# Side-chain swaps in a minibinder against an FMN reductase-like protein

## Target surface and starting design

The binder covers two helical stretches of the target and the loops beside them, a surface where exposed leucines lie between acidic side chains and lysines. The target is an NADPH-dependent FMN reductase-like domain-containing protein from unclassified Candidatus Omnitrophota, and the binder is a 65-residue minibinder.

Target sequence: MKILGISGSPKKEGFTNLLLNEALDGARAGGAGTDKIILNDLDFKPCQACGGCDETGVCVLSDDMRAVYEKLEHADGFIIASPIYFGTVTAQLKAMIDRCQSLWVKKYILKKGMARPKSRKGIFICVAGKDNREYFESAKKIINIFFVTLDVEYAGELFVCGTNKMTNNSKKLKDALLKSYELGLSLDKI

Starting binder: GKQDEAELLALLRERIDRAIAEGDDYNFKGYQALLFLFLPDSDYYKQVKREFGEPDDDDANVFDN

All structures and binding outcomes here come from computation, and none has been measured.

Binder helix 1 sets Leu8 and Leu11 against target Leu173 and Leu177, respectively, with salt bridges on either side. Helix 2 covers target Leu18, Thr167 and Leu173, and the binder's tail loop runs past target Phe15. Each step makes one swap in the parent, the best binder up to that point.

## Step 1: Asp4Glu

The predicted grip of the Asp4Glu variant on the target loosens. In helix 1, Asp4 rests against target Lys171 and forms a salt bridge with Lys174. Glutamate touches Lys174 but loses both original interactions, and binder Glu7 also loses its packing there. Although binder Asp64 gains a bridge to target Lys11, the longer acid appears to fit this lysine pair poorly. Asp4 stays.

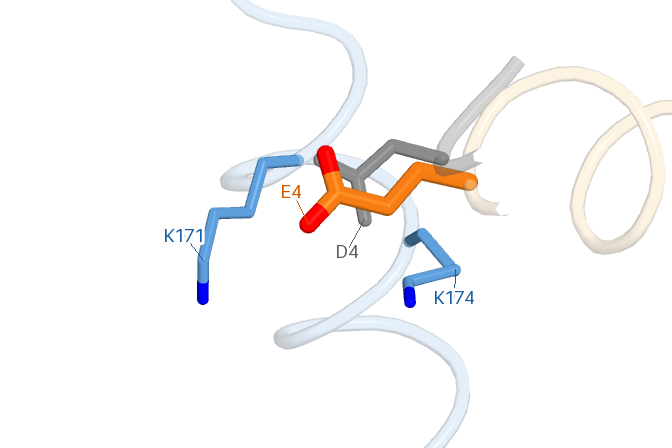
Asp4Glu beside target Lys171 and Lys174, with the old side chain gray, the new one orange and target residues blue. Each close-up shows one of several predicted models, with close polar atoms joined by dashes; the description keeps to bonds found in a majority of the models.

## Step 2: Leu8Trp

Leu8Trp greatly weakens predicted binding. Leu8, in helix 1, nestles against target Ser170, Leu173 and Lys174. The tryptophan variant cannot be placed reliably on the target, so its contacts are unknown, but the double ring is probably too bulky. The swap is dropped.

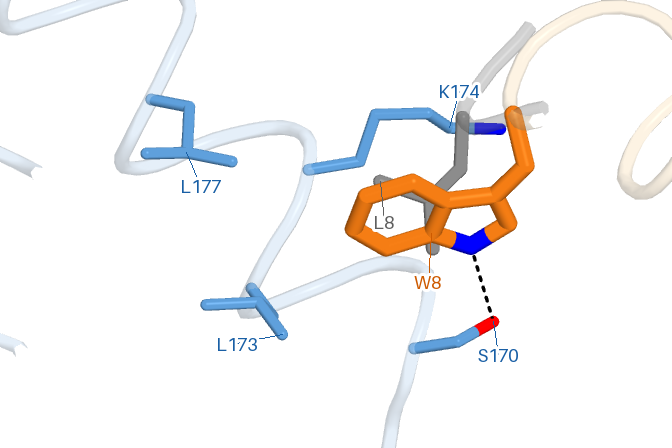
Leu8Trp with target Ser170, Leu173, Lys174 and Leu177.

## Step 3: Leu37Gln

The Leu37Gln binder is predicted to bind about as strongly as the parent. Leu37, in helix 2, lies against target Thr167, which glutamine only grazes, while binder Val62 gains contact with target Leu18. The position seems to tolerate a flexible polar side chain, but the parent keeps leucine.

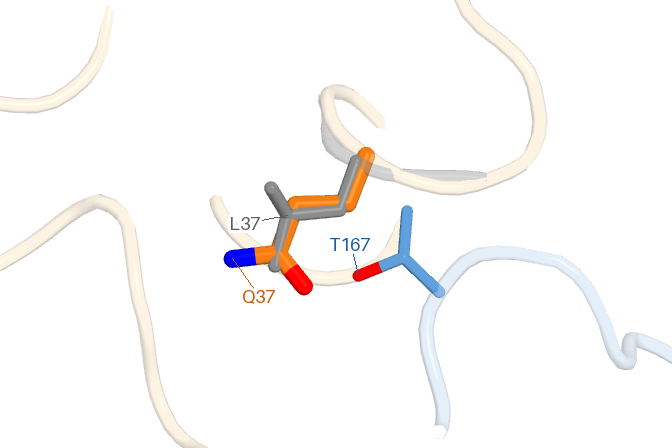
Leu37Gln next to target Thr167.

## Step 4: Phe38Glu

In the Phe38Glu variant, modelled recognition of the target is poorer than in the parent. The helix 2 ring spans target Met166, Thr167, Ser170 and Leu173. Glutamate keeps Thr167 and Leu173 and hydrogen-bonds to the target backbone at Asn168 and Asn169, while binder Phe63 reaches Leu173. These gains apparently fail to replace the ring's broad nonpolar contact, and Phe38 is retained.

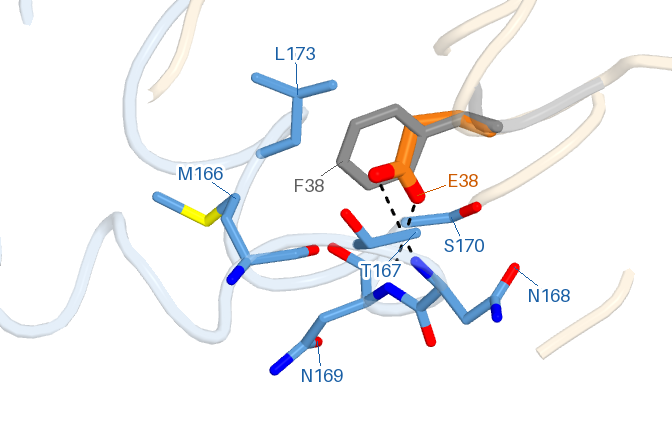
Phe38Glu with target Met166 through Ser170 and Leu173.

## Step 5: Leu8Phe

The computed effect of Leu8Phe on binding is strongly unfavorable. Leucine's fit against target Ser170, Leu173 and Lys174 gives way to an uncertain binding arrangement. Even a single rigid ring may be more than this site accepts, and Leu8 stays.

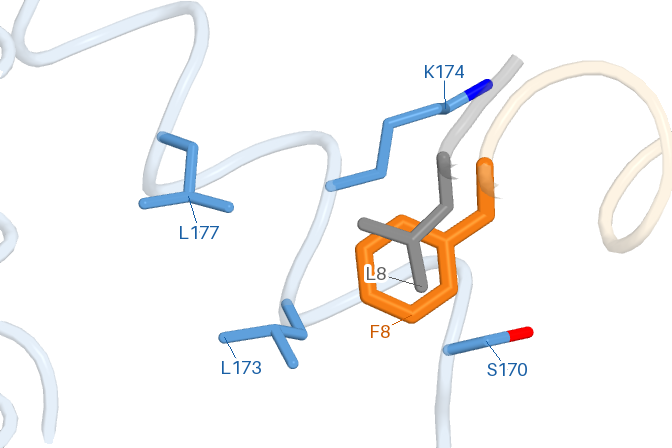
Leu8Phe with target Ser170, Leu173, Lys174 and Leu177.

## Step 6: Leu8Tyr

With Leu8Tyr, the modelled grip loosens sharply, and the swap is dropped. Again, no dependable placement shows what replaces leucine's contacts. All three aromatic residues fare badly, which suggests a problem of size and shape that the ring's polarity does little to change.

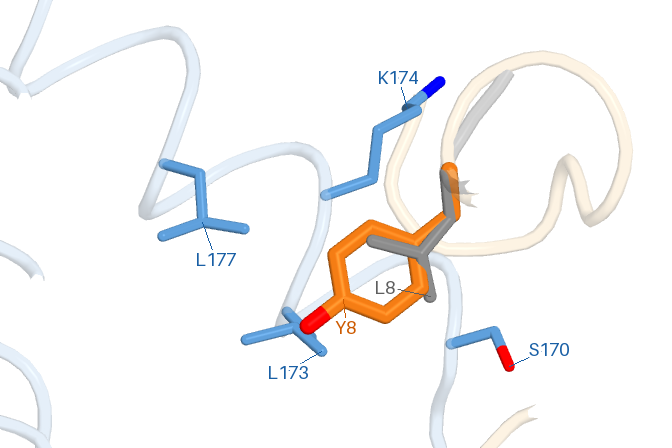
The Leu8Tyr variant laid onto the parent's pose, with target Ser170, Leu173, Lys174 and Leu177.

## Step 7: Phe63Tyr

Phe63Tyr has essentially no effect on predicted binding. In the tail, either ring contacts target Phe15, Thr163 and Met166, though tyrosine gives up Thr167. Binder Asp64 gains hydrogen bonds to target Ser9, Thr16 and Tyr85 as binder Asn65 releases Pro83 and Tyr85. These changes may cancel, and Phe63 remains.

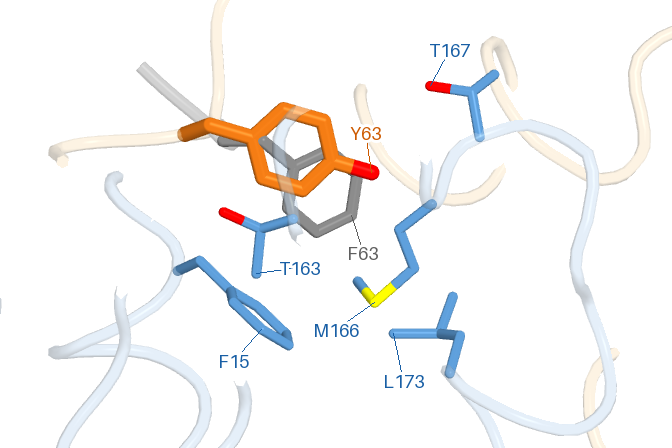
Phe63Tyr among target Phe15, Thr163, Met166, Thr167 and Leu173.

## Step 8: Gly30Ser

The Gly30Ser binder is expected to bind more weakly than the parent. Both residues sit in helix 2 and only brush target Glu13 and Leu18. Elsewhere, binder Tyr26 gains a hydrogen bond to the backbone of target Lys12, and binder Arg18 is no longer near target Arg28. These contacts do not explain the loss. Glycine is kept.

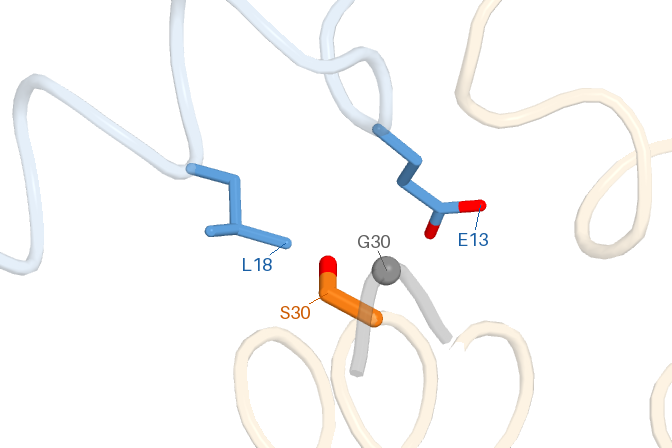
Gly30Ser near target Glu13 and Leu18.

## Step 9: Tyr26Asp

In the Tyr26Asp variant, predicted recognition improves over the parent. This helix 2 position leans on target Lys12 before and after the swap. An acid may complement that lysine, but no salt bridge appears and the like-charged target Glu13 is close, so the explanation is tentative. This variant becomes the parent.

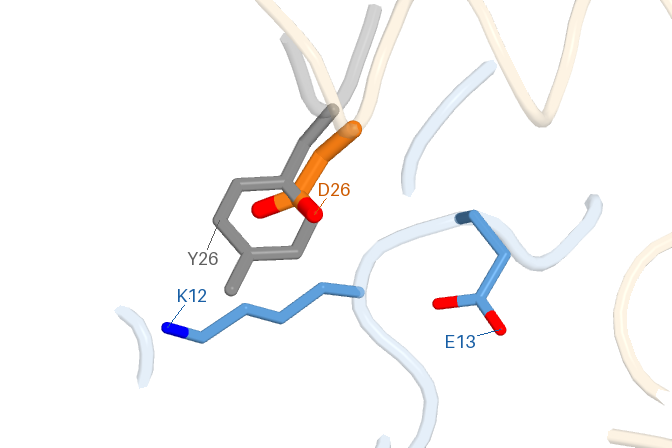
Tyr26Asp beside target Lys12 and Glu13.

## Step 10: Asp25Glu

The computed effect of Asp25Glu on binding is roughly neutral. Neither acid at binder position 25, in helix 2, makes lasting contact with the target, so the extra length presumably has nothing to engage. The parent is unchanged.

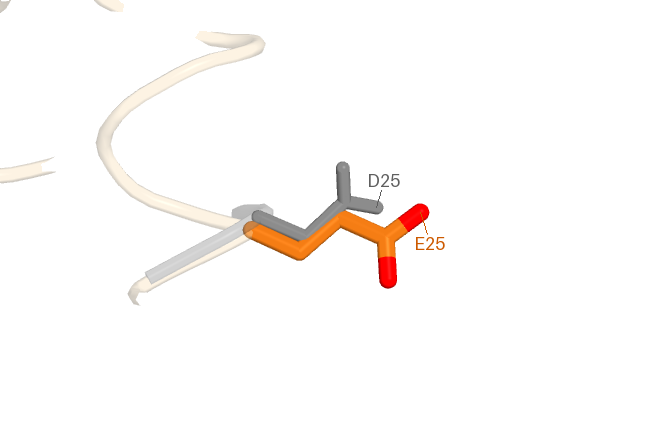
Asp25Glu on the binder, with no target residue close enough to draw.

## Step 11: Asp4Ser

The predicted grip of the Asp4Ser variant slackens. Serine preserves the contact with target Lys171 but cannot form the salt bridge to Lys174. Both replacements at position 4 lose this bridge and fare worse, which points to it as aspartate's main contribution. Asp4 stays.

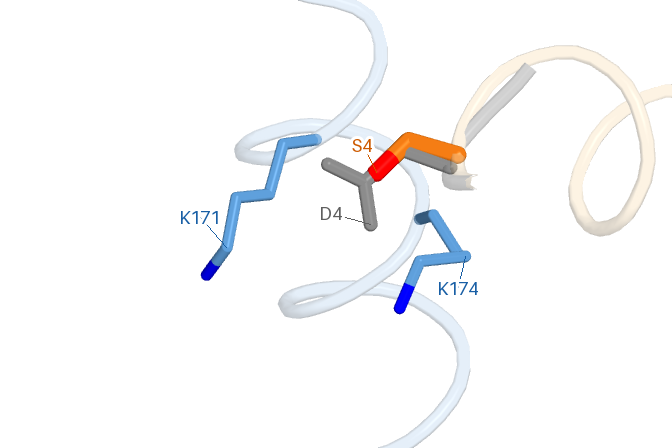
Asp4Ser beside target Lys171 and Lys174.

## Step 12: Glu14Ser

Glu14Ser improves predicted binding. Neither residue at this helix 1 position holds a contact with the target. Elsewhere, binder Leu11 gains target Leu178, and binder Asp64 gains a hydrogen bond to Ser9 and contact with Lys11, while binder Asn65 lets go of target Thr16, Pro83 and Tyr85. The benefit is probably indirect. Ser14 is carried forward with Asp26.

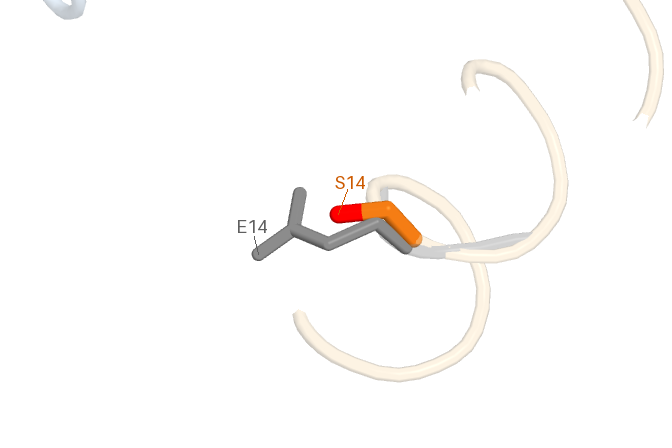
Glu14Ser, with no target residue near enough to show.

## Step 13: Arg18Lys

The Arg18Lys binder is modelled to bind about as well as the parent. Either base reaches from helix 1 to form a salt bridge with target Asp25, although lysine also lies near the positive target Arg28. Charge seems to matter more here than shape. The parent retains arginine.

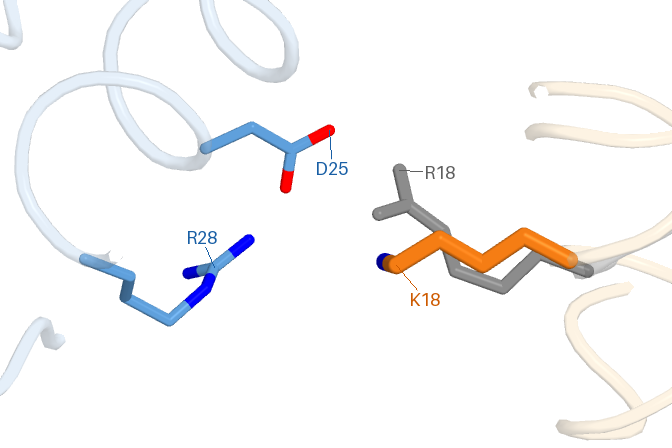
Arg18Lys with target Asp25 and Arg28.

## Step 14: Ala60Leu

In the Ala60Leu variant, computed recognition roughly equals that of the parent. Neither side chain at this tail position engages the target consistently, so the added nonpolar surface probably goes unused. Alanine stays.

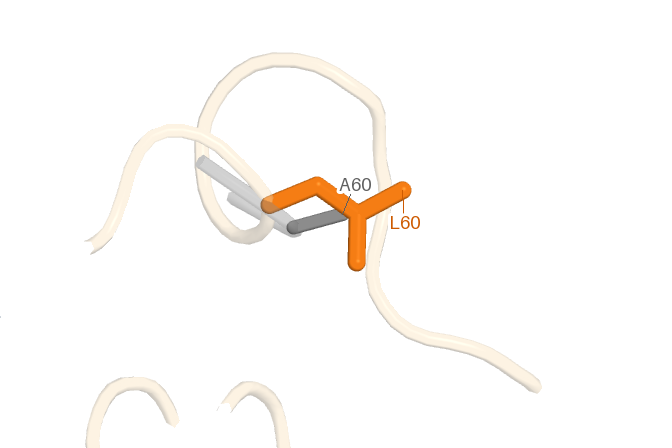
Ala60Leu, with no target residue within drawing range.

## Step 15: Leu37Phe

The predicted effect of Leu37Phe on binding is unfavorable. Leucine's packing against target Thr167 becomes a glancing contact with Thr167 and Asn168, and binder Arg18 now lies near target Arg28. Glutamine also loosens this packing without a clear penalty, so the ring's bulk or rigidity is the likelier cause. The swap is dropped.

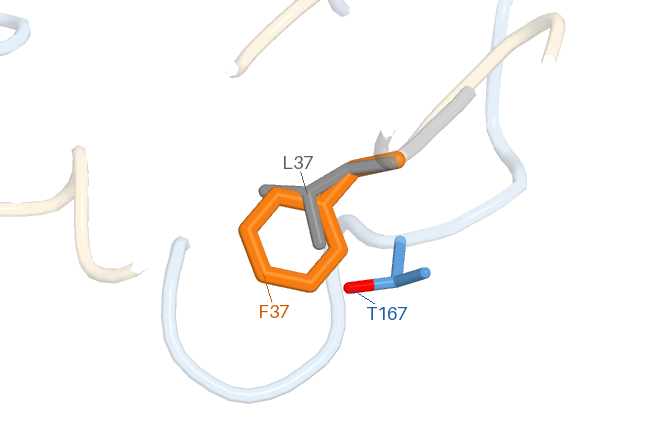
Leu37Phe next to target Thr167.

## Step 16: Gln32Arg

The modelled grip of the Gln32Arg variant tightens. Neither glutamine nor arginine at this helix 2 position makes a persistent target contact, so the contacts leave the gain unexplained. Arg32 joins the parent.

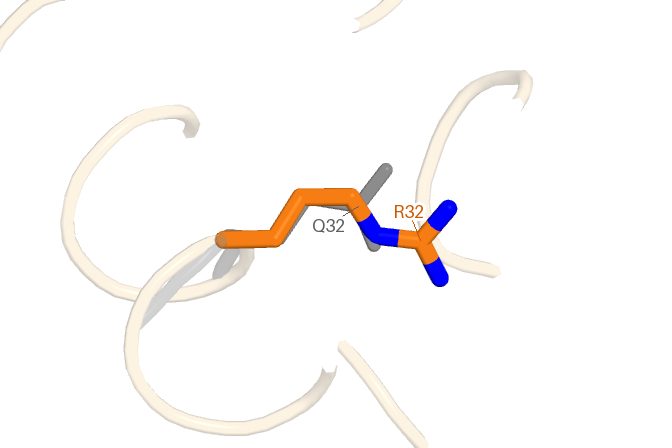
Gln32Arg, with no target residue close enough to appear.

## Step 17: Leu34Ile

Leu34Ile weakens predicted binding. Both isomers reach from helix 2 to target Leu18 and Leu173, so no lost partner accounts for the result. Isoleucine branches closer to the backbone, which may suit the helix or the local packing less well. Leu34 is kept.

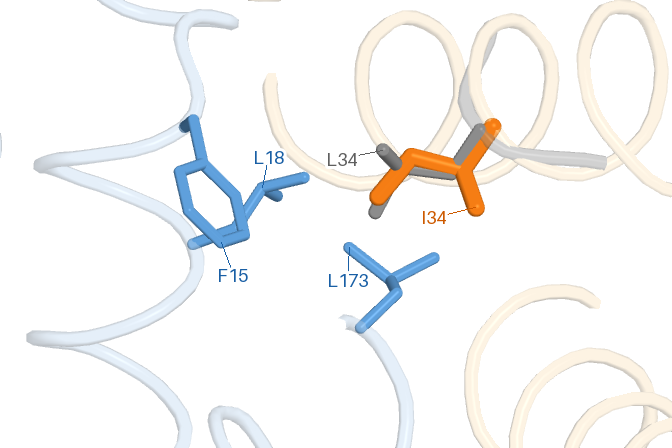
Leu34Ile with target Phe15, Leu18 and Leu173.

## The design with Glu14Ser, Tyr26Asp and Gln32Arg

The best design carries Glu14Ser, Tyr26Asp and Gln32Arg. It is predicted to bind far better than the starting binder, and its interface is modelled with confidence.

Final binder: GKQDEAELLALLRSRIDRAIAEGDDDNFKGYRALLFLFLPDSDYYKQVKREFGEPDDDDANVFDN

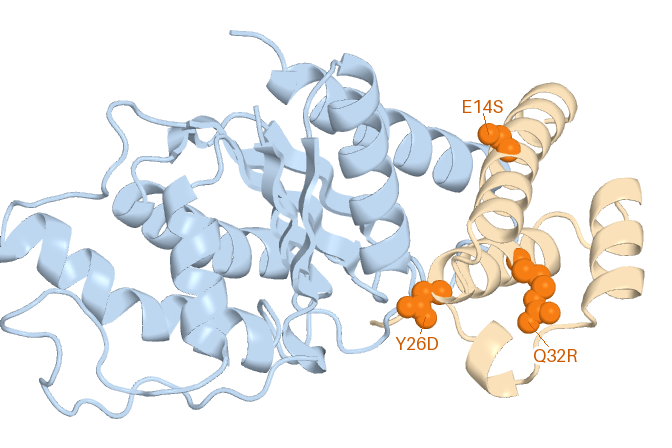
The whole final complex, with the target pale blue, the binder pale orange and the side chains that differ from the start as orange spheres.

## What this target wants from a binder

The predictions favor a closely fitted nonpolar core around target Leu18 and Leu173, with leucine at binder positions 8 and 34 and phenylalanine at 38. Around it, they favor complementary charges: aspartate at 4 for target Lys174, and either arginine or lysine at 18 for target Asp25. In the tail, position 63 accepts phenylalanine or tyrosine against target Phe15.

Other modelled contacts go untested by swaps. Binder Glu7 pairs with target Lys174, Leu11 covers target Leu177 and Leu178, Arg15 bridges to target Glu22 and Asp25, and Tyr31 meets target Leu18 and Glu22. Binder Val62, Asp64 and Asn65 attach the tail through hydrogen bonds.

The predictions disfavor aromatic residues at binder position 8 most strongly, followed by glutamate or serine at 4, serine at 30, isoleucine at 34, phenylalanine at 37 and glutamate at 38. They favor leaving the core intact and adjusting its surroundings, with aspartate at 26 on the rim, and serine at 14 and arginine at 32 outside the direct interface.